A helical minibinder for the sheet face of S-adenosylmethionine decarboxylase

An exposed β-sheet poses a mixed chemical problem: a binder must cover its nonpolar side chains while compensating the charged and polar groups among them for the water they lose. Here the sheet belongs to a bacterial S-adenosylmethionine decarboxylase, and a 63-residue minibinder lays two helices across it. All structures and effects on binding described here are computed rather than measured.

Target sequence: MELLLDCQGCDLAVARDRKALTAYVRELVAAIDVRPFGEPRIEHFATHDPDKAGYSLVQFIETSSIVAHFVDRSGDAYIDIFSCKPFDDRVAIEVTQRSFRPRAIKALFVERDATAKSFEVATTPSVP

Starting design: SQEELDLVLAIMRRQLKIILAFAKEDGNSPELKELVEFQFGHYKAFMKRHGIKDVTLEEFLKQ

Here is the predicted structure of the unmutated complex.
């Protein structure tokens, strides 16, 4: 199961703060009831392209992962929750919305099981 | 729709690139390389379900 969240207009005070990102990851992991392996790895990637520069994070989970990148210039965020076990996508979206207060979220849901829906795209308005 | 499928593939490609950047930063961490292979395996299965040609990781990342 994989949930991909494309966020627009995230709160930059949060998205540019390593401590806030750590708190988000810990809250997200607890809320979707997954077992983290180690601490979140959070680094600011100074790319050659300033339009893409910002924090990236990786949280290992047993047989799973959370990977995200936050763009300094735009407030865009690209969050990927990949799990071998099912999790509540509504909860994951709610934690993300509360933490970053994005202007808009596009949620892409990809099932791994051949008998399930292959993918589903939804746009969820953010709470202003 | 085909536009939604193209968006999904672009997002999947971007996520693999993020993990690979971490792998390089972390001295070619075997855990991060395993994660890339695991996630790409999932993406290959997704692509197969949607009739997309089988490609290598390198070919996928260049699209």
């Amino acid at each position: 199961m994989e949930l991909l969240l494309d966020c627009q207009g995230c709160d930059l005070a949060v998205a540019r703060d390593r401590k806030a990102l750590t708190a988000y990851v810990r809250e997200l992991v607890a809320a979707i009831d997954v077992r983290p392996f180690g601490e979140p790895r959070i680094e600011h990637f100074a790319t050659h392209d300033p339009d893409k520069a910002g924090y990236s994070l990786v949280q290992f989970i047993e047989t799973s992962s959370i990977v995200a990148h936050f763009v300094d210039r735009s407030g865009d965020a690209y969050i990927d929750i990949f799990s071998c076990k099912p999790f509540d996508d509504r909860v994951a979206i709610e934690v993300t919305q509360r933490s970053f207060r994005p202007r808009a979220i596009k949620a892409l849901f990809v099932e791994r099981d051949a008998t399930a829906k292959s993918f589903e795209v939804a746009t969820t308005p953010s709470v202003p | 729709s085909q536009e939604e499928l193209d968006l999904v593939l672009a997002i999947m490609r971007r996520q693999l690139k993020i993990i690979l950047a971490f792998a390089k930063e972390d001295g070619n961490s075997p855990e991060l390389k395993e994660l890339v292979e695991f996630q790409f395996g999932h993406y290959k299965a997704f692509m197969k379900r949607h009739g997309i040609k089988d490609v290598t990781l390198e070919e996928f990342l260049k699209q």

At one end of the starting interface, binder Phe22 rests among target Arg41, Glu43, Phe45 and Val58, while binder Leu32 and Leu35 cover target Phe60. In the middle, binder Gln15 and Gln39 meet target Asp80. At the other end, binder Val8, Phe46 and His50 gather around target Phe119. Each mutant is made from the best design so far, and its changes are kept only if the prediction improves.

1. Val8→Met with Ile18→Gln is predicted to be deleterious. Val8 originally touches target Leu108 and Phe119, and Ile18 lies against target His69. The mutant cannot be placed reliably on the target. Lengthening one nonpolar side chain and making the other polar may disturb the seating of the first helix.

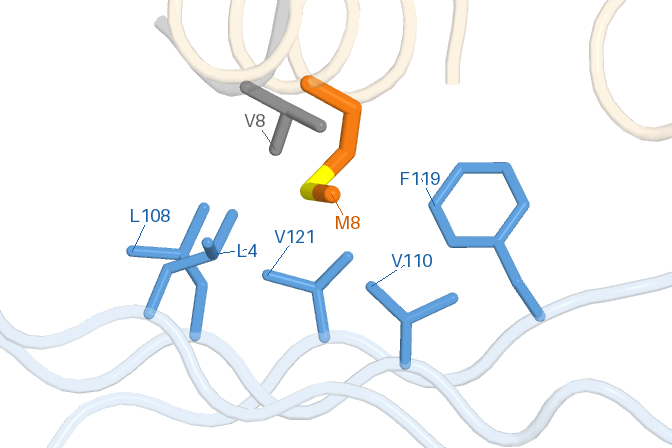
Val8→Met near target Leu108, Val110 and Phe119, with the old side chain in gray, the new one in orange and target residues in blue. Dashes in these pictures mark polar contacts in a single prediction; some don't hold up in repeat predictions, and the text doesn't count them.

2. With Ile11→Tyr, Gln15→Phe, Phe22→Trp and His42→Ile, computed binding goes down sharply. In the starting design, Ile11 and Gln15 share target Leu4, Phe22 covers the patch around target Val58, and His42 meets target Phe82. Three enlarged side chains on one helix face could crowd the sheet, but there is no dependable model to confirm this.

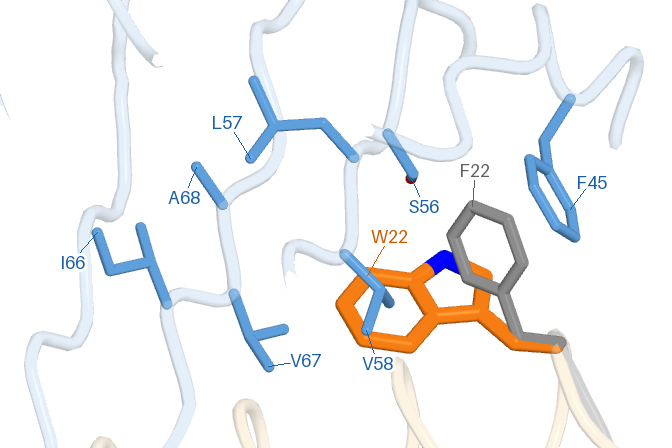
Phe22→Trp, overlaid on the earlier design's pose, beside target Phe45, Ser56 and Val58.

3. The mutant carrying Gln15→Arg and Leu35→Asn is predicted to bind worse. Gln15 lies against target Leu4 and Asp80, and Leu35 against target Phe60 and Ser65. The new contacts are uncertain. Arginine could in principle pair with the aspartate, but it may fit poorly here, or asparagine may be too polar to cover the aromatic ring.

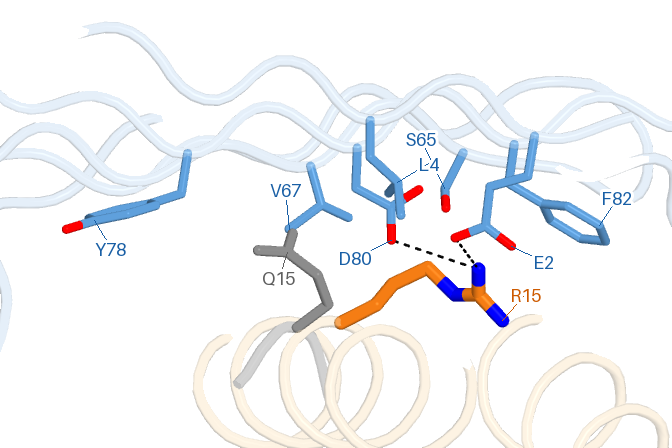
Gln15→Arg near target Leu4, Val67 and Asp80.

4. Asp26→Asn with Gln39→Arg is predicted to be beneficial, and both changes are kept. Gln39 forms hydrogen bonds to target Ser65 and Asp80. Arg39 preserves the serine bond and the packing against target Phe82, and makes salt bridges to target Glu2 and Asp80. Matching this acidic pair with a cation is the likeliest source of the gain. Asn26 gives up a salt bridge to target Arg41, but binder Glu31 forms one instead.

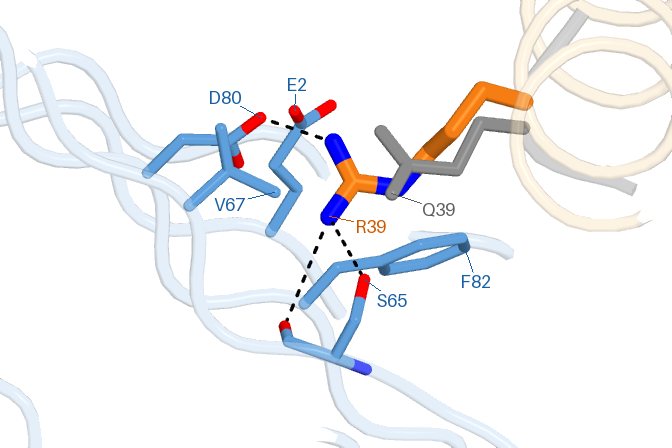
Gln39→Arg among target Glu2, Ser65, Asp80 and Phe82.

5. Glu4→Lys, Gln15→Thr, Phe22→Met and Ala45→Glu together send computed binding up substantially, giving a new best design so far. Thr15 gains a hydrogen bond to target Asp80 and packs against target Val67, a mixed setting suited to its hydroxyl and methyl groups. Flexible Met22 covers much the same patch as the ring it replaces. Position 4 moves from target Phe119 to a slight contact with Val121, and position 45 has no lasting contact before or after. No single change can be given the credit.

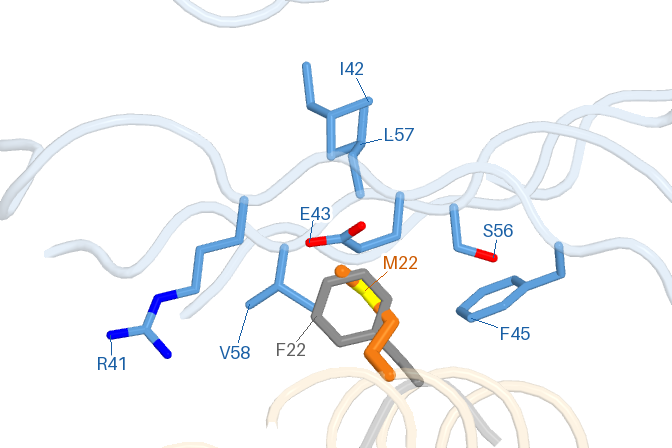
Phe22→Met among target Arg41, Glu43, Phe45 and Val58.

6. Leu7→Phe with Leu35→Phe is predicted to be strongly deleterious. Leu7 contacts target Leu108, and Leu35 contacts target Phe60 and Ser65. Both positions stay hydrophobic, which suggests a problem of size or shape, although the mutant's placement is too uncertain to locate it.

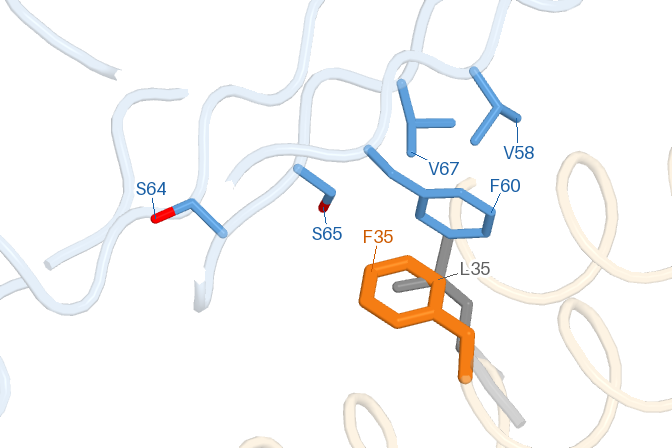
Leu35→Phe beside target Val58, Phe60 and Ser65.

7. Combining Met22→Asn and His42→Leu gives a mutant predicted to bind far worse. Met22 spans the patch containing target Phe45 and Val58, while His42 leans on target Phe82 and Arg112. No reliable complex emerges. A short amide probably replaces methionine's nonpolar surface poorly, though the loss of histidine may also matter.

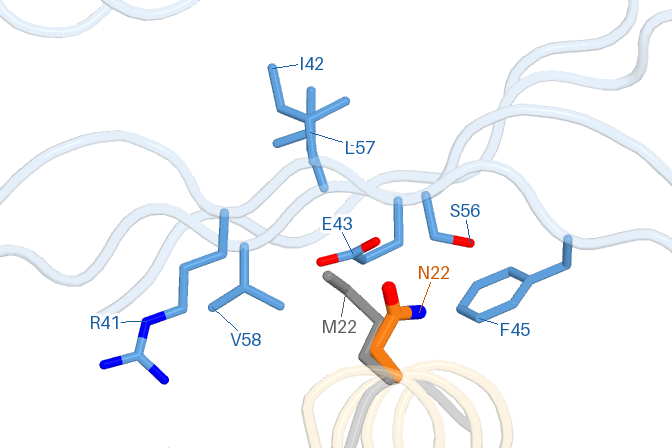
Met22→Asn, overlaid on the earlier design's pose, near target Glu43, Phe45 and Val58.

8. Computed binding goes down steeply with Met22→Glu and Arg39→Ser. The mutant has no trustworthy bound structure, so any explanation rests on the old contacts. Glutamate would bring a charge onto a partly nonpolar patch beside target Glu43, and serine cannot reproduce the salt bridges from Arg39 to target Glu2 and Asp80.

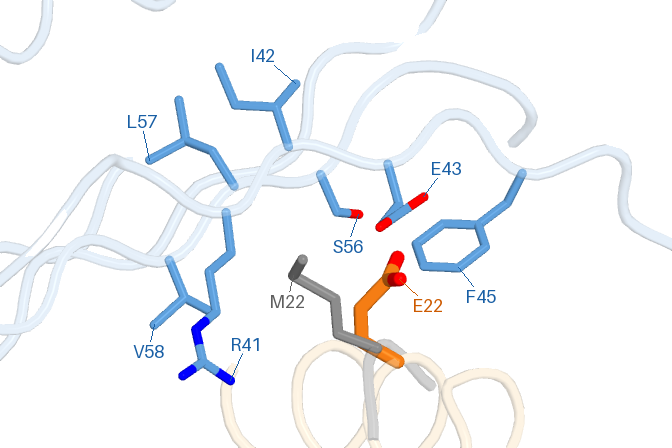
Met22→Glu, overlaid on the earlier design's pose, near target Arg41, Glu43 and Phe45.

9. Ser29→Arg and Glu31→Lys are together predicted to be highly deleterious. Ser29 forms a hydrogen bond to target Arg41, and Glu31 lightly touches target Arg41 and Phe60. In the mutant, Arg29 lies against target Phe37 instead, and Lys31 grazes target Phe37 and Glu62. Repulsion from Arg41 plausibly displaces the two new cations.

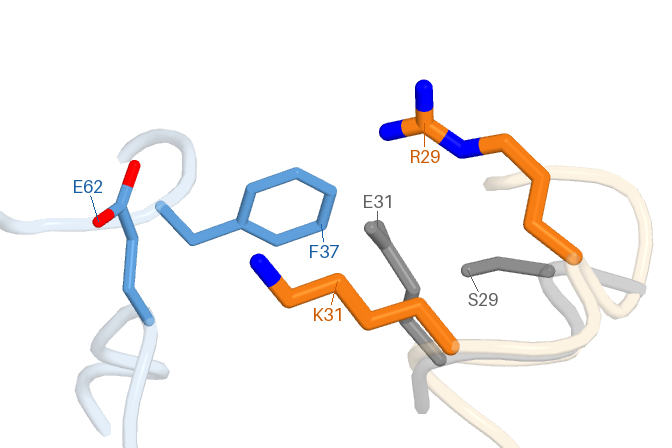
Ser29→Arg and Glu31→Lys near target Phe37 and Glu62, with the old binder overlaid on the new pose.

10. The Arg14→Phe, Arg39→His mutant is predicted to bind much worse. Phe14 keeps contact with target Tyr78 and adds Lys52 and His69, but loses a salt bridge to target Asp6. His39 retains target Ser65 and Phe82 without bridging to Glu2 or Asp80. The added aromatic packing apparently cannot make up for the lost charge pairs.

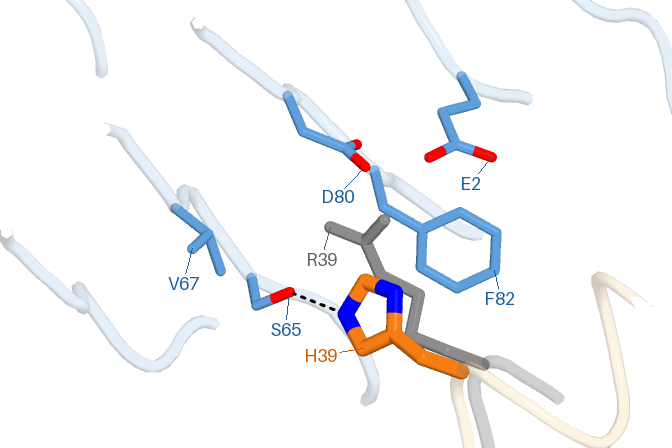
Arg39→His among target Glu2, Ser65, Asp80 and Phe82.

11. With Ile11→Ala and Met12→His, computed binding goes up, and both changes are carried forward. Ala11 still reaches target Leu4, so that contact does not need isoleucine's bulk. Met12 only brushes target Glu2 and Val110, whereas His12 forms a hydrogen bond to Glu2. This may help, although binder Tyr43 loses its own bond to the same glutamate.

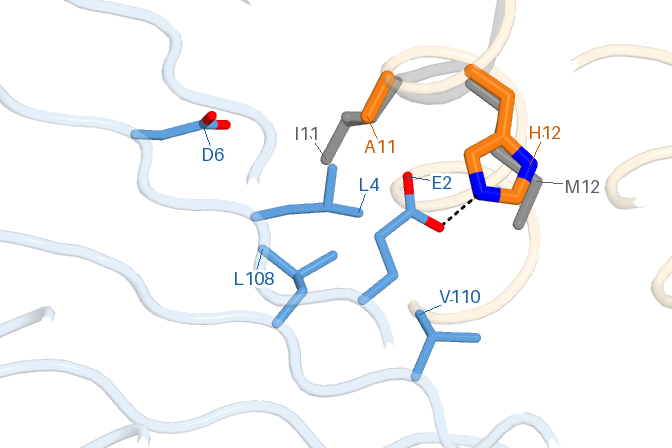
Ile11→Ala and Met12→His near target Glu2, Leu4 and Val110.

12. Lys4→Glu, a reversion, paired with Arg49→Gln is predicted to be deleterious. Either residue at position 4 packs against target Phe119 and Val121, and either at position 49 merely skims the loop around target Arg112. The contacts do not explain the decline, though a more negative binder may be less suited to the site's acidic residues.

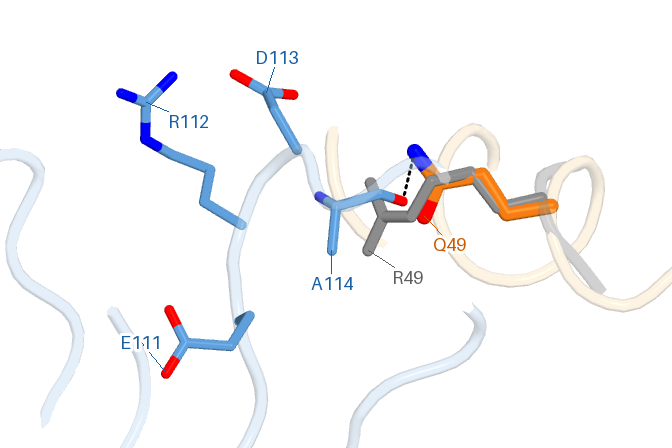
Arg49→Gln beside target Glu111, Arg112, Asp113 and Ala114.

13. The mutant with Lys17→Arg, Glu25→Lys and Ser29→Asp is predicted to bind better and becomes the best design so far. Asp29 turns a marginal contact with target Arg41 into a salt bridge, consistent with the repulsion inferred for arginine in mutant 9. Lys25 keeps the packing against target Phe45 and adds a hydrogen bond to the backbone of target His44. Position 17 has no persistent contact in either form, so the other two changes are the likelier contributors.

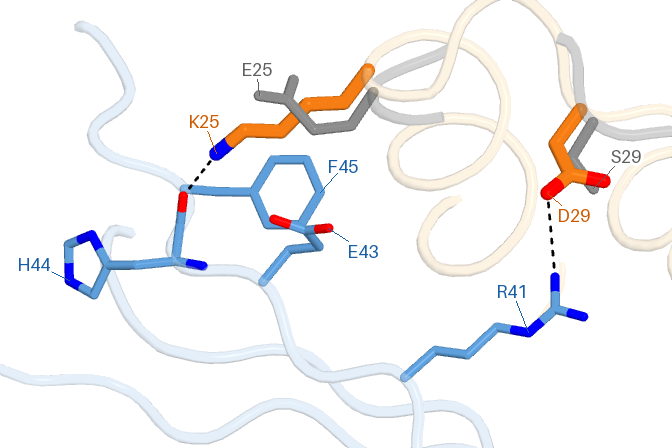
Glu25→Lys and Ser29→Asp near target Arg41, His44 and Phe45.

14. Arg14→Asn with Met22→Tyr drives computed binding far down. Arg14 packs against target Tyr78, which the shorter Asn14 hardly reaches. Tyr22 keeps most of methionine's contacts and adds hydrogen bonds to the backbone of target Arg41 and Ile42. The cost may lie in accommodating a rigid, polar ring or in uncovering Tyr78. Extra hydrogen bonds evidently do not guarantee a better prediction.

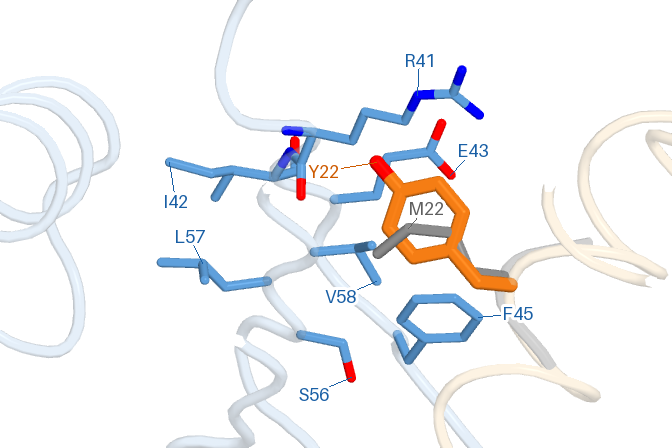
Met22→Tyr among target Arg41, Ile42, Glu43 and Phe45.

15. Leu35→Phe with Phe38→Leu is predicted to be deleterious. Phe35 meets target Phe60 and Ser65 just as leucine does, but Leu38 loses the contacts that phenylalanine makes with target Ser64 and Phe82. Binder Leu32 also leaves target Val58, and binder Arg39 loses its bonds to target Glu2 and the Ser65 backbone. The swap seems to unsettle the second helix beyond the changed positions.

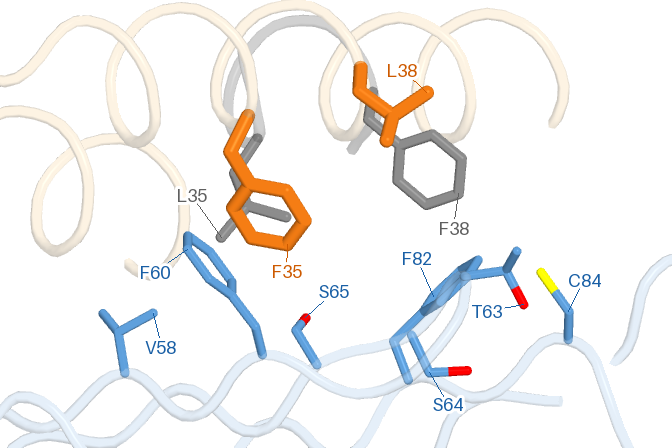
Leu35→Phe and Phe38→Leu near target Phe60, Ser64, Ser65 and Phe82.

16. Computed binding goes down with Thr15→Gln and His50→Met. Gln15 still touches target Val67 and Asp80 but lacks threonine's hydrogen bond to the aspartate, and binder Arg39 loses its salt bridge to target Glu2. Met50 keeps target Phe119 and adds Lys117, so the weakened polar network in the middle is the more plausible cause.

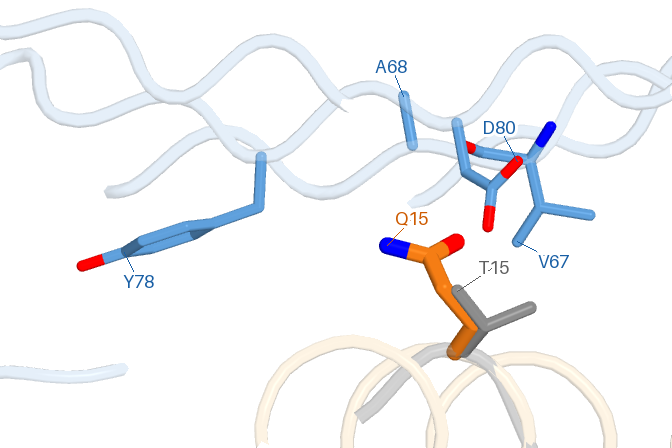
Thr15→Gln beside target Val67, Tyr78 and Asp80.

17. Thr15→Ser and Arg39→His yield a mutant predicted to bind worse. Ser15 preserves the hydrogen bond to target Asp80 but, lacking a methyl group, no longer packs against target Val67. His39, shorter than arginine and mostly uncharged, again keeps target Ser65 and Phe82 while forfeiting the salt bridges. Either loss could contribute.

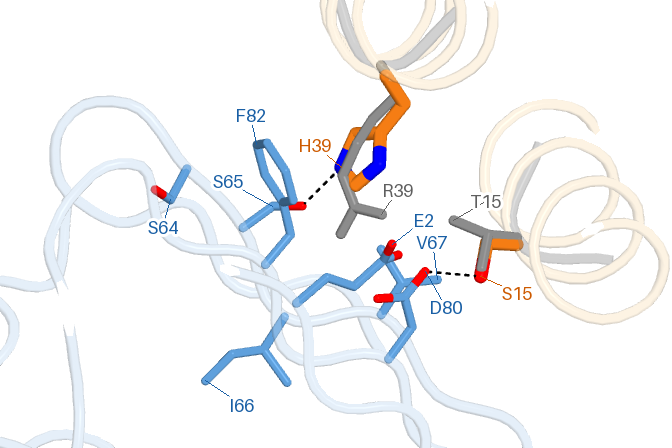
Thr15→Ser and Arg39→His among target Glu2, Ser65, Val67 and Asp80.

18. Arg14→Val with Arg39→Tyr is predicted to be severely deleterious. Val14 maintains contact with target Tyr78. Tyr39 forms a hydrogen bond to target Ser65 and lies against target Val67 and Phe82, but offers no positive charge to Glu2 and Asp80. Every replacement of Arg39 accompanies a predicted decline, which points to its charge and reach, although none is tested alone.

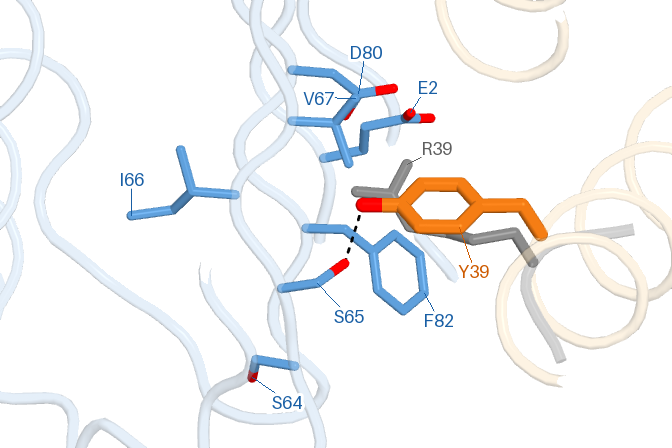
Arg39→Tyr among target Glu2, Ser65, Val67, Asp80 and Phe82.

The best design overall is mutant 13, which is predicted to bind far better than the starting design. It accumulates Glu4→Lys, Ile11→Ala, Met12→His, Gln15→Thr, Lys17→Arg, Phe22→Met, Glu25→Lys, Asp26→Asn, Ser29→Asp, Gln39→Arg and Ala45→Glu, and its interface is modelled with confidence.

Final design: SQEKLDLVLAAHRRTLRIILAMAKKNGNDPELKELVEFRFGHYKEFMKRHGIKDVTLEEFLKQ

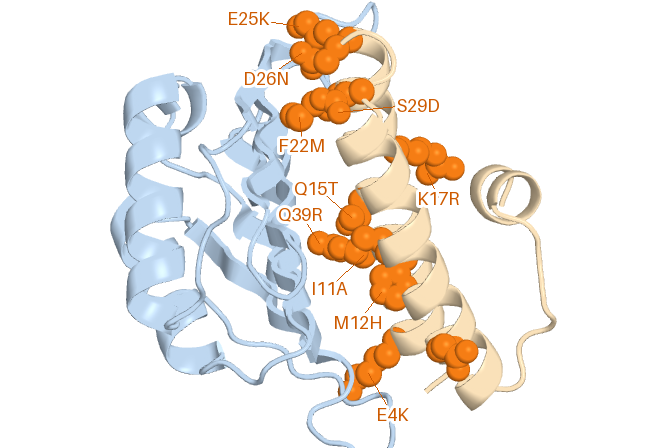
The whole final complex, with the target in pale blue, the binder in pale orange and side chains that differ from the start as orange spheres.

Against this target, the predictions favor a polar center flanked by close nonpolar packing, though each preference is inferred from changes made in groups. At the center they favor a long cation at binder position 39 for target Glu2 and Asp80, threonine at 15 to serve both Asp80 and Val67, and a hydrogen bond donor at 12 for Glu2. Toward one end they favor a flexible nonpolar side chain at 22 over target Phe45 and Val58, lysine at 25 for the His44 backbone, and acids at 29 and 31 facing Arg41. Retained hydrophobic residues complete the interface: binder Leu32 and Leu35 on target Phe60, Phe38 on target Phe82, Ile18 and Ile19 on target Val67, and Val8 and Phe46 on target Val110 and Phe119. The predictions disfavor designs that remove binder Arg39 or Arg14, put cations at 29 and 31, place polar side chains at 18, 22 or 35, or add aromatic bulk to the helix faces that lie on the sheet.